Minibinder substitutions against the lambda integrase core-binding domain

A lone tryptophan marks the site on the core-binding (CB) domain of Escherichia phage lambda integrase, a mostly helical surface of hydrophobic side chains mixed with charged ones. The binder has 71 residues and meets it with helix 3. All structures and binding changes here are computed, and none is measured.

Target sequence: VTLHSWLDRYEKILASRGIKQKTLINYMSKIKAIRRGLPDAPLEDITTKEIAAMLNGYIDEGKAASAKLIRSTLSDAFREAI

Starting binder: SEIEELYELAEEIRKATSEEEARAAFERFKEIVERIERRNGGELSLEVEAILFRAMLLLLAKIIKRREKNQ

In silico complex, binder last:
Amino acid sequence: VTLHSWLDRYEKILASRGIKQKTLINYMSKIKAIRRGLPDAPLEDITTKEIAAMLNGYIDEGKAASAKLIRSTLSDAFREAI
Amino acid sequence: SEIEELYELAEEIRKATSEEEARAAFERFKEIVERIERRNGGELSLEVEAILFRAMLLLLAKIIKRREKNQ
């Protein structure tokens, strides 16, 4: 499974959960950041270097809090896959 | 070093032949990350953040593969 294809599935799951609209918008924003920052490659092929480059982009723009939120969005997605 | 251990454990997750093996390696990975976080006042370096993110992707891949077999 590729990263962006799995994110597509995760977005549908989020939309069906009945969570607050503000929370859904925040999650969708972080998913968008992951799509912009990481390639549509098999999950196992995405490298530490690519991830660091994405996170560095946010830190350079003064958005270190966004890097942390991107990680927390992935942690929630991880819980859904279990 | 701790960083080297994290890279080694991430490789163990990638090579794991079962979800259970992958989860076991990830638990050891998390223990190291938590120790670093405590020592550094709740902060992680960019490199540790990136490898943690990668370790989560690797474990997710194993879990999804297991779920697809159960369909």
């Amino acid at each position: 499974v590729t990263l962006h294809s799995w994110l597509d599935r995760y977005e549908k799951i989020l939309a069906s959960r009945g969570i607050k609209q503000k929370t859904l918008i925040n999650y969708m924003s972080k998913i968008k950041a992951i799509r912009r920052g990481l390639p549509d490659a098999p999950l196992e092929d995405i490298t530490t270097k690519e991830i660091a480059a994405m996170l560095n982009g946010y830190i350079d723009e003064g958005k270190a809090a966004s890097a942390k939120l991107i990680r927390s969005t992935l942690s929630d997605a991880f819980r859904e896959a279990i | 070093s701790e960083i080297e251990e994290l890279y080694e454990l991430a490789e163990e997750i990638r090579k794991a032949t079962s979800e259970e093996e992958a989860r076991a390696a990830f638990e050891r990975f998390k223990e190291i990350v938590e120790r670093i976080e405590r020592r550094n006042g709740g902060e992680l370096s960019l490199e540790v953040e990136a490898i943690l993110f990668r370790a989560m992707l690797l474990l997710l891949a194993k879990i999804i593969k297991r779920r697809e077999k159960n369909q």

The first step pairs p.Glu49Gln with p.Ile64Gln and is predicted to be neutral. Binder position 49 gives up its salt bridge to target Arg71, while Gln64 stays against target Val1 and Trp6 and adds a hydrogen bond to Arg9. The loss and gain may cancel. The starting design remains the current lead.

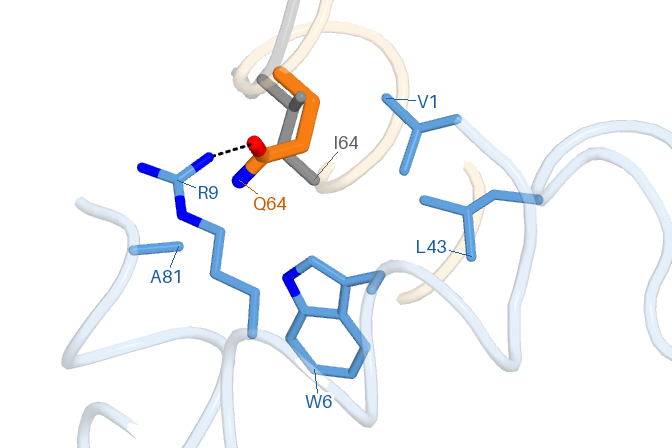
p.Ile64Gln beside target Val1, Trp6 and Arg9, with the old side chain gray, the new one orange and target residues blue. Only one of the repeated predictions is pictured each time, with dashes for its possible hydrogen bonds; some don't hold up in repeat predictions, and the text doesn't count them.

With p.Lys30Glu and p.Ile32Val, computed binding stays about level. Both positions lie in binder helix 2 and make no lasting contact with the target before or after, which probably explains the indifference. Neither is kept.

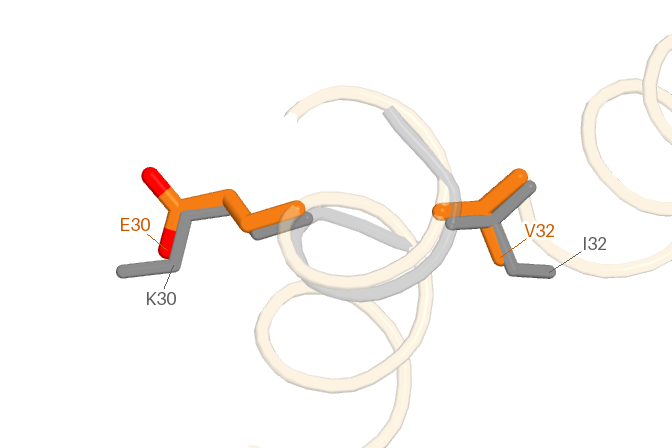
p.Lys30Glu and p.Ile32Val, with no target residue near enough to draw.

Next, p.Leu57Ile and p.Ile63Val come out even in the prediction. Binder residue 57 keeps target Leu74 and trades Ile46 for Leu43, one hydrophobic neighbour for another. The shorter Val63 leaves target Ile82 and only grazes Ala81. The current lead is unchanged.

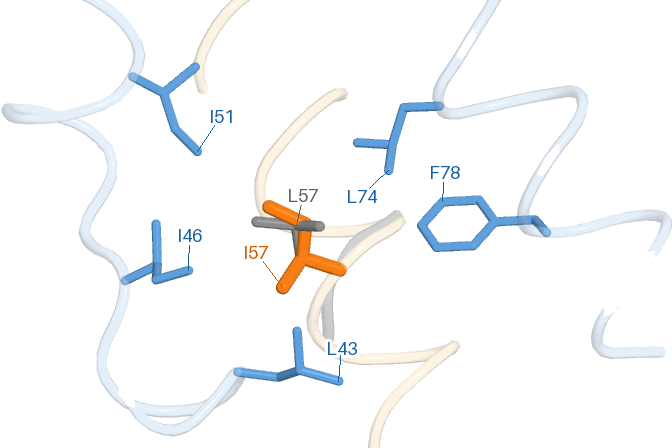
p.Leu57Ile among target Leu43, Ile46, Leu74 and Phe78.

The pair p.Ala50Ile and p.Arg54Lys is also predicted to be neutral. Binder Ile50 adds target Thr48 to its contacts with Ile51 and Ala52. Lys54 preserves the positive charge and the hydrogen bond to the target Ile46 backbone, adding another to the Glu44 backbone. Packing on target Asn56 and Phe78 is lost elsewhere, perhaps offsetting these gains. Both are set aside.

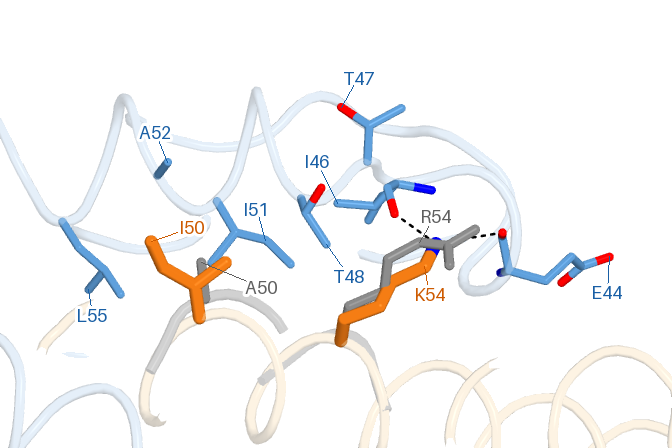
p.Arg54Lys and p.Ala50Ile near target Glu44, Ile46, Thr48, Ile51 and Ala52.

After p.Leu46Trp and p.Leu58Tyr, computed binding goes down sharply. In the current lead, binder Leu46 rests on target Leu55 and Asn56, and binder Leu58 on target Glu44. The variant cannot be placed reliably, so its contacts are unknown. One or both aromatic rings may be too bulky, and the pair is dropped.

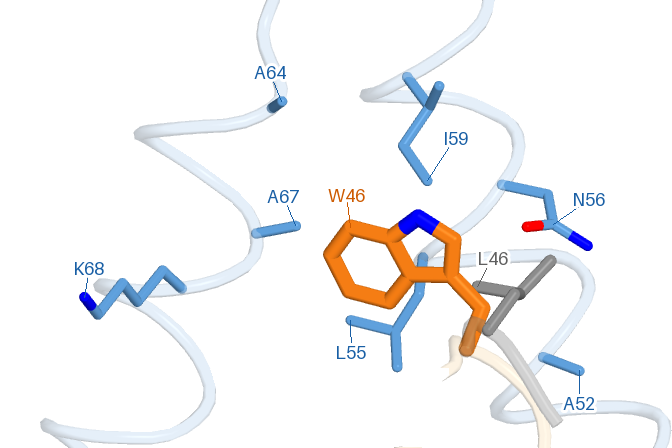
p.Leu46Trp near target Ala52, Leu55, Asn56 and Ile59.

The design carrying p.Ala61Val and p.Ile63Tyr is a poorer predicted binder. Its Val61 still meets target Leu43, and its Tyr63 reaches target Phe78 as well as Ile82. Binder Arg67, however, now lies near target Arg9. Repulsion between those charges, or the added bulk, may outweigh the extra packing. Neither substitution is retained.

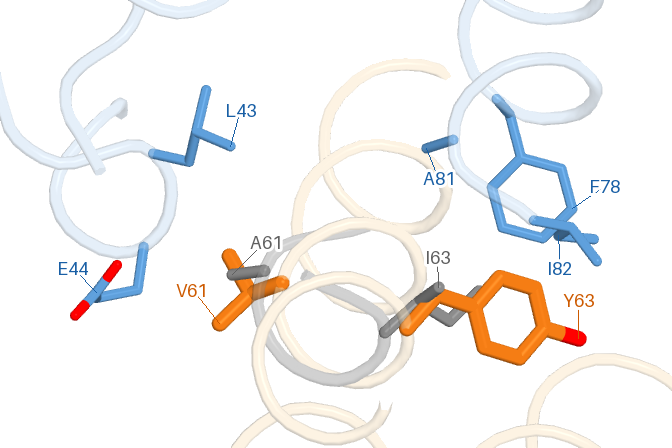
p.Ile63Tyr and p.Ala61Val facing target Leu43, Phe78 and Ile82.

Combining p.Leu46Val with p.Leu57Ile puts the design slightly ahead in the prediction. Binder Val46 keeps target Leu55 and exchanges Asn56 for Ala52. Binder Ile57 moves from target Ile46 and Leu74 to Leu43 and Phe78. These branched side chains may fit a little more snugly, but Ile57 also appears in an earlier neutral pair, and neither substitution is tested alone. This becomes the current lead.

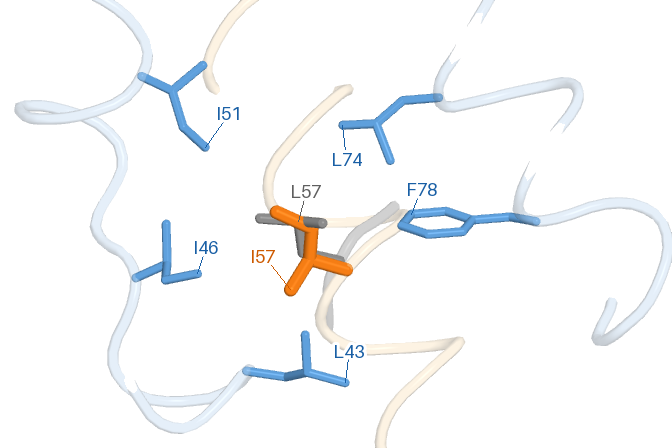
p.Leu57Ile surrounded by target Leu43, Ile46, Ile51, Leu74 and Phe78.

With p.Ala50Met and p.Phe53Leu, the design comes out far behind in the prediction. Binder Met50 adds target Thr48 to Ile51 and Ala52. Binder Leu53 keeps target Ile51 and Leu74 but swaps Met54 and Ile70 for Ser75 and Phe78. Binder Val46 and Leu58 lose their packing on target Ala52 and Glu44, respectively, suggesting a shift of the helix. This step cannot apportion the blame, and the current lead stands.

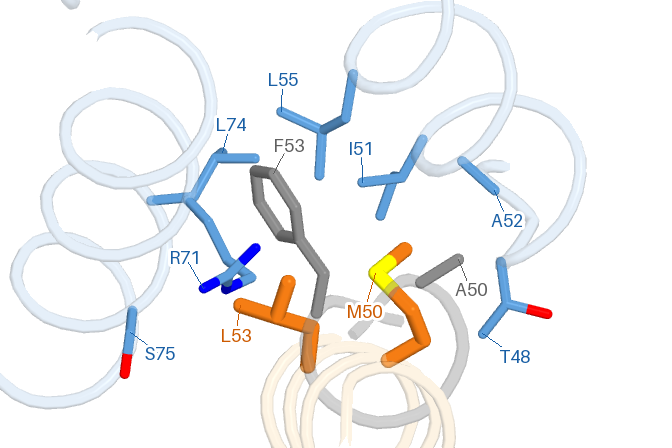
p.Phe53Leu and p.Ala50Met against target Thr48, Ile51, Ala52, Leu74 and Ser75.

The next step makes p.Arg14Lys, p.Phe53Leu and p.Met56Glu, and computed binding goes up. Binder Glu56 retains methionine's packing on target Ser75 and Phe78, while its carboxylate adds a hydrogen bond to Ser75 and a salt bridge to Arg79. Binder Leu53 lies against target Ile51, Arg71, Leu74, Ser75 and Phe78, and Lys14 in binder helix 1 has no stable contact. The new polar pairing is a plausible but unisolated source of the gain. Since leucine is accommodated here, the previous loss probably involves Met50 or that particular combination. All three enter the current lead.

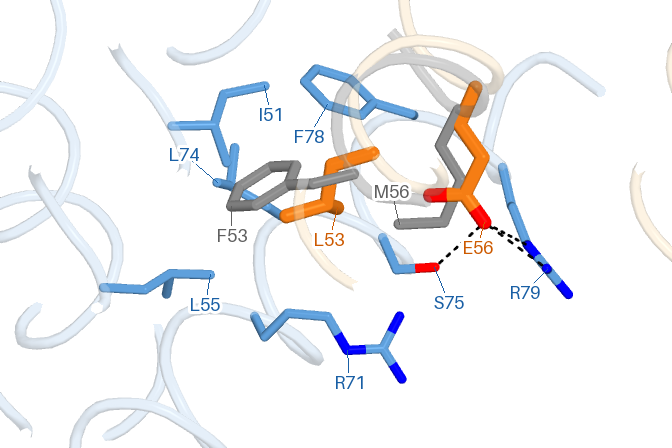
p.Phe53Leu and p.Met56Glu beside target Ile51, Leu74, Ser75, Phe78 and Arg79.

Together, p.Arg54Glu, p.Leu59Phe and p.Ile64Ala are predicted to be strongly deleterious. Binder Arg54 donates hydrogen bonds to the backbone of target Glu44 and Ile46, which glutamate cannot do, and Glu54 merely rests on target Thr47 and Thr48. Binder Ala64 no longer reaches target Val1 and Trp6, while position 59 stays on target Ile82. Either lost interaction could account for the drop, and none of the three is kept.

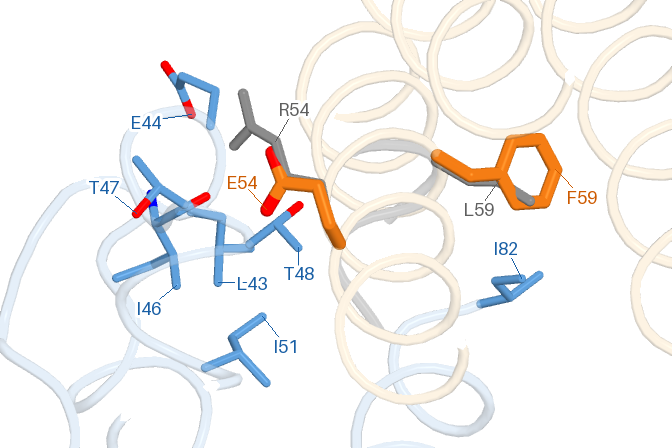
p.Arg54Glu and p.Leu59Phe with target Glu44, Ile46, Thr47, Thr48 and Ile82.

Making p.Leu60Ala and p.Ile63Val gives a better predicted binder. Binder Ala60 keeps target Phe78 but gives up Trp6 and Leu43. Binder Val63 keeps target Ile82 and leaves Ala81, which binder Ile64 now touches. The contacts alone do not explain the gain, though smaller side chains may let helix 3 settle more comfortably. Both pass into the current lead.

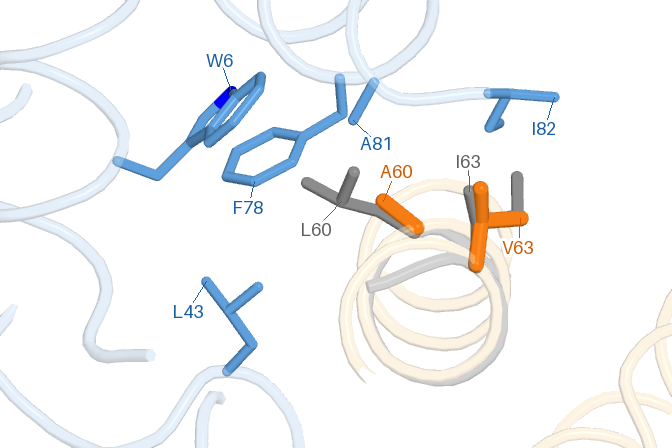
p.Leu60Ala and p.Ile63Val opposite target Trp6, Leu43, Phe78, Ala81 and Ile82.

On introducing p.Ile51Ser and p.Ala60Trp, computed binding goes down steeply. Binder position 51 only brushes target Thr48 in either form. Binder Trp60 spreads over target Trp6, Tyr10, Ala77, Phe78 and Ala81, but binder Leu53 loses target Ser75 and binder Ile57 loses target Phe78. The large ring may wedge its neighbours away, although serine could also destabilize the helix. The pair is discarded.

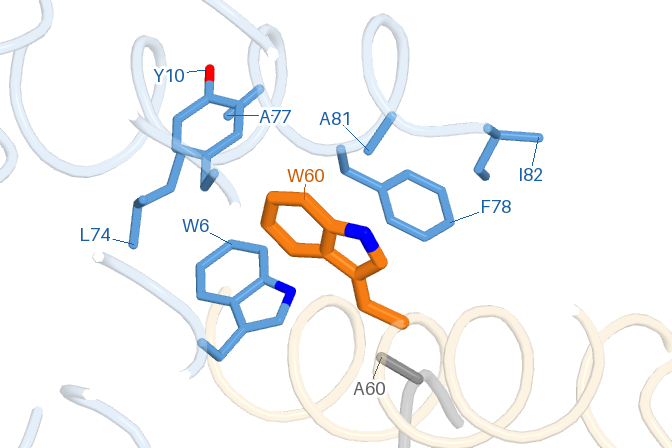
p.Ala60Trp among target Trp6, Tyr10, Ala77, Phe78 and Ala81.

The trio p.Glu2Asp, p.Glu8Arg and p.Ile51Ala is predicted to be slightly beneficial. Positions 2 and 8 in binder helix 1 have no persistent target contact, and binder Ala51 skims target Thr48 just as isoleucine does. Nothing in the contacts accounts for the small gain. This design is now the current lead.

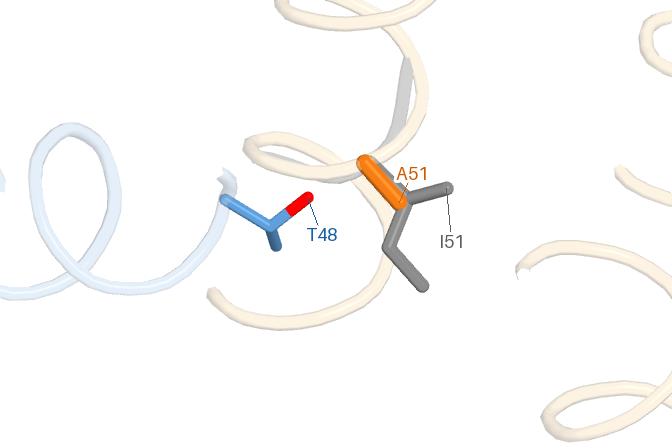
p.Ile51Ala next to target Thr48.

With p.Val46Ile, p.Glu56Trp and p.Val63Met, the design falls behind in the prediction. Binder Ile46 meets the same target residues as valine, Ala52, Leu55 and Asn56, and binder Met63 lies on target Ile82. Binder Trp56 leans on target Arg79 and Ile82 but forfeits the Arg79 salt bridge and the Ser75 hydrogen bond. Binder Arg23 also loses its hydrogen bond to the target Ile82 backbone. These polar losses may contribute, and the current lead holds.

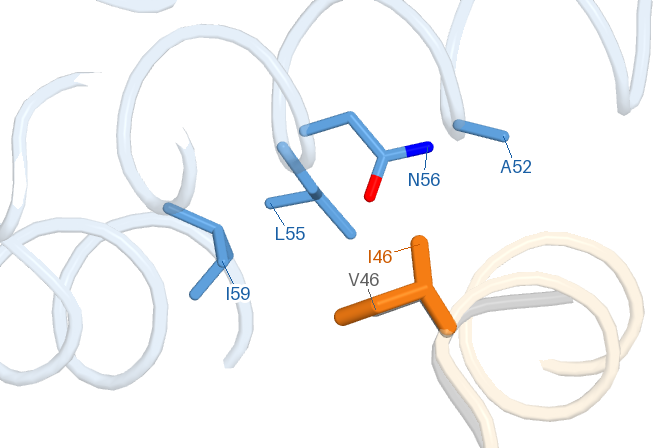
p.Val46Ile alongside target Ala52, Leu55, Asn56 and Ile59.

After p.Val48Ala and p.Glu56Lys, computed binding is about the same. Binder position 48 has no regular contact either way. Binder Lys56 keeps the hydrogen bond to target Ser75 but replaces the salt bridge with a positive charge near Arg79. That tolerance argues against an essential salt bridge and suggests that hydrogen bonding to Ser75 matters more. Neither substitution is carried forward.

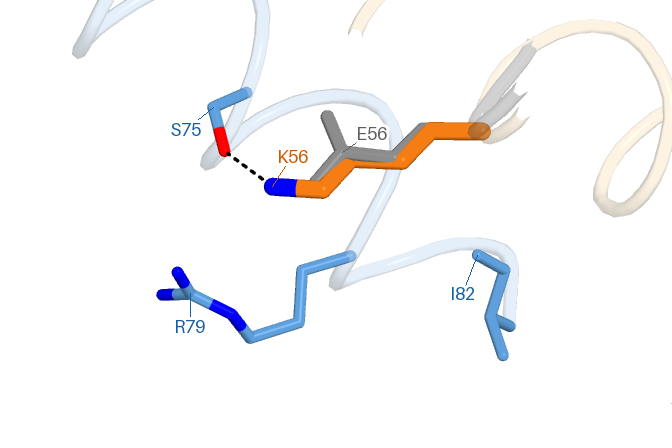
p.Glu56Lys near target Ser75, Arg79 and Ile82.

The best design overall carries p.Glu2Asp, p.Glu8Arg, p.Arg14Lys, p.Leu46Val, p.Ile51Ala, p.Phe53Leu, p.Met56Glu, p.Leu57Ile, p.Leu60Ala and p.Ile63Val. It is a far better predicted binder than the starting design, and its interface is modelled with confidence.

Final binder: SDIEELYRLAEEIKKATSEEEARAAFERFKEIVERIERRNGGELSVEVEAALLRAEILLAAKVIKRREKNQ

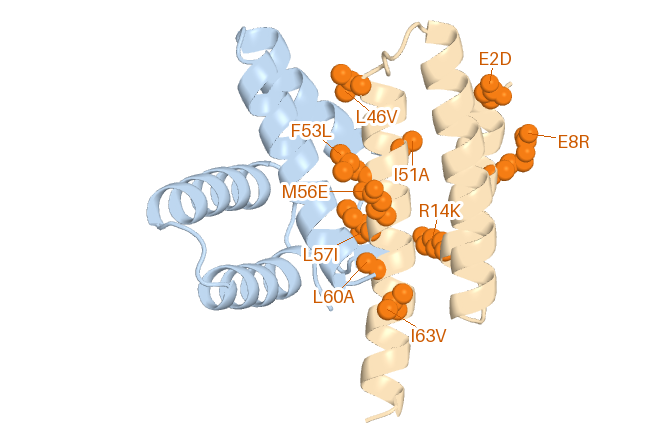
The whole final complex, with the target pale blue, the binder pale orange and side chains that differ from the start as orange spheres.

Against this target, the predictions favor a helix with a stripe of small to medium hydrophobic side chains. Binder Val46 and Ala50 cover the target surface around Ala52, binder Leu53 sits on target Ile51 and Leu74, and binder Ile57, Ala60 and Ala61 share target Leu43 and Phe78. Position 64 appears to need enough length to reach target Val1 and Trp6, as both isoleucine and glutamine do.

Along that stripe, they favor a positively charged hydrogen-bond donor at binder position 54 for the target Ile46 backbone, and a polar side chain at 56 that bonds to target Ser75. Salt bridges from binder Glu49, Glu56 and Glu68 to target Arg71, Arg79 and Arg9, respectively, line the edges, though the first two seem replaceable. Binder Arg23 and Arg67 hydrogen-bond to the target backbone at Ile82 and Ala81.

The main thing to avoid appears to be added bulk. Every step that puts a new aromatic residue in helix 3 lowers computed binding, even when contacts increase, as do those containing Met50, or Glu54 with Ala64. Each of these comes with other substitutions, so the warnings for single positions remain inferences.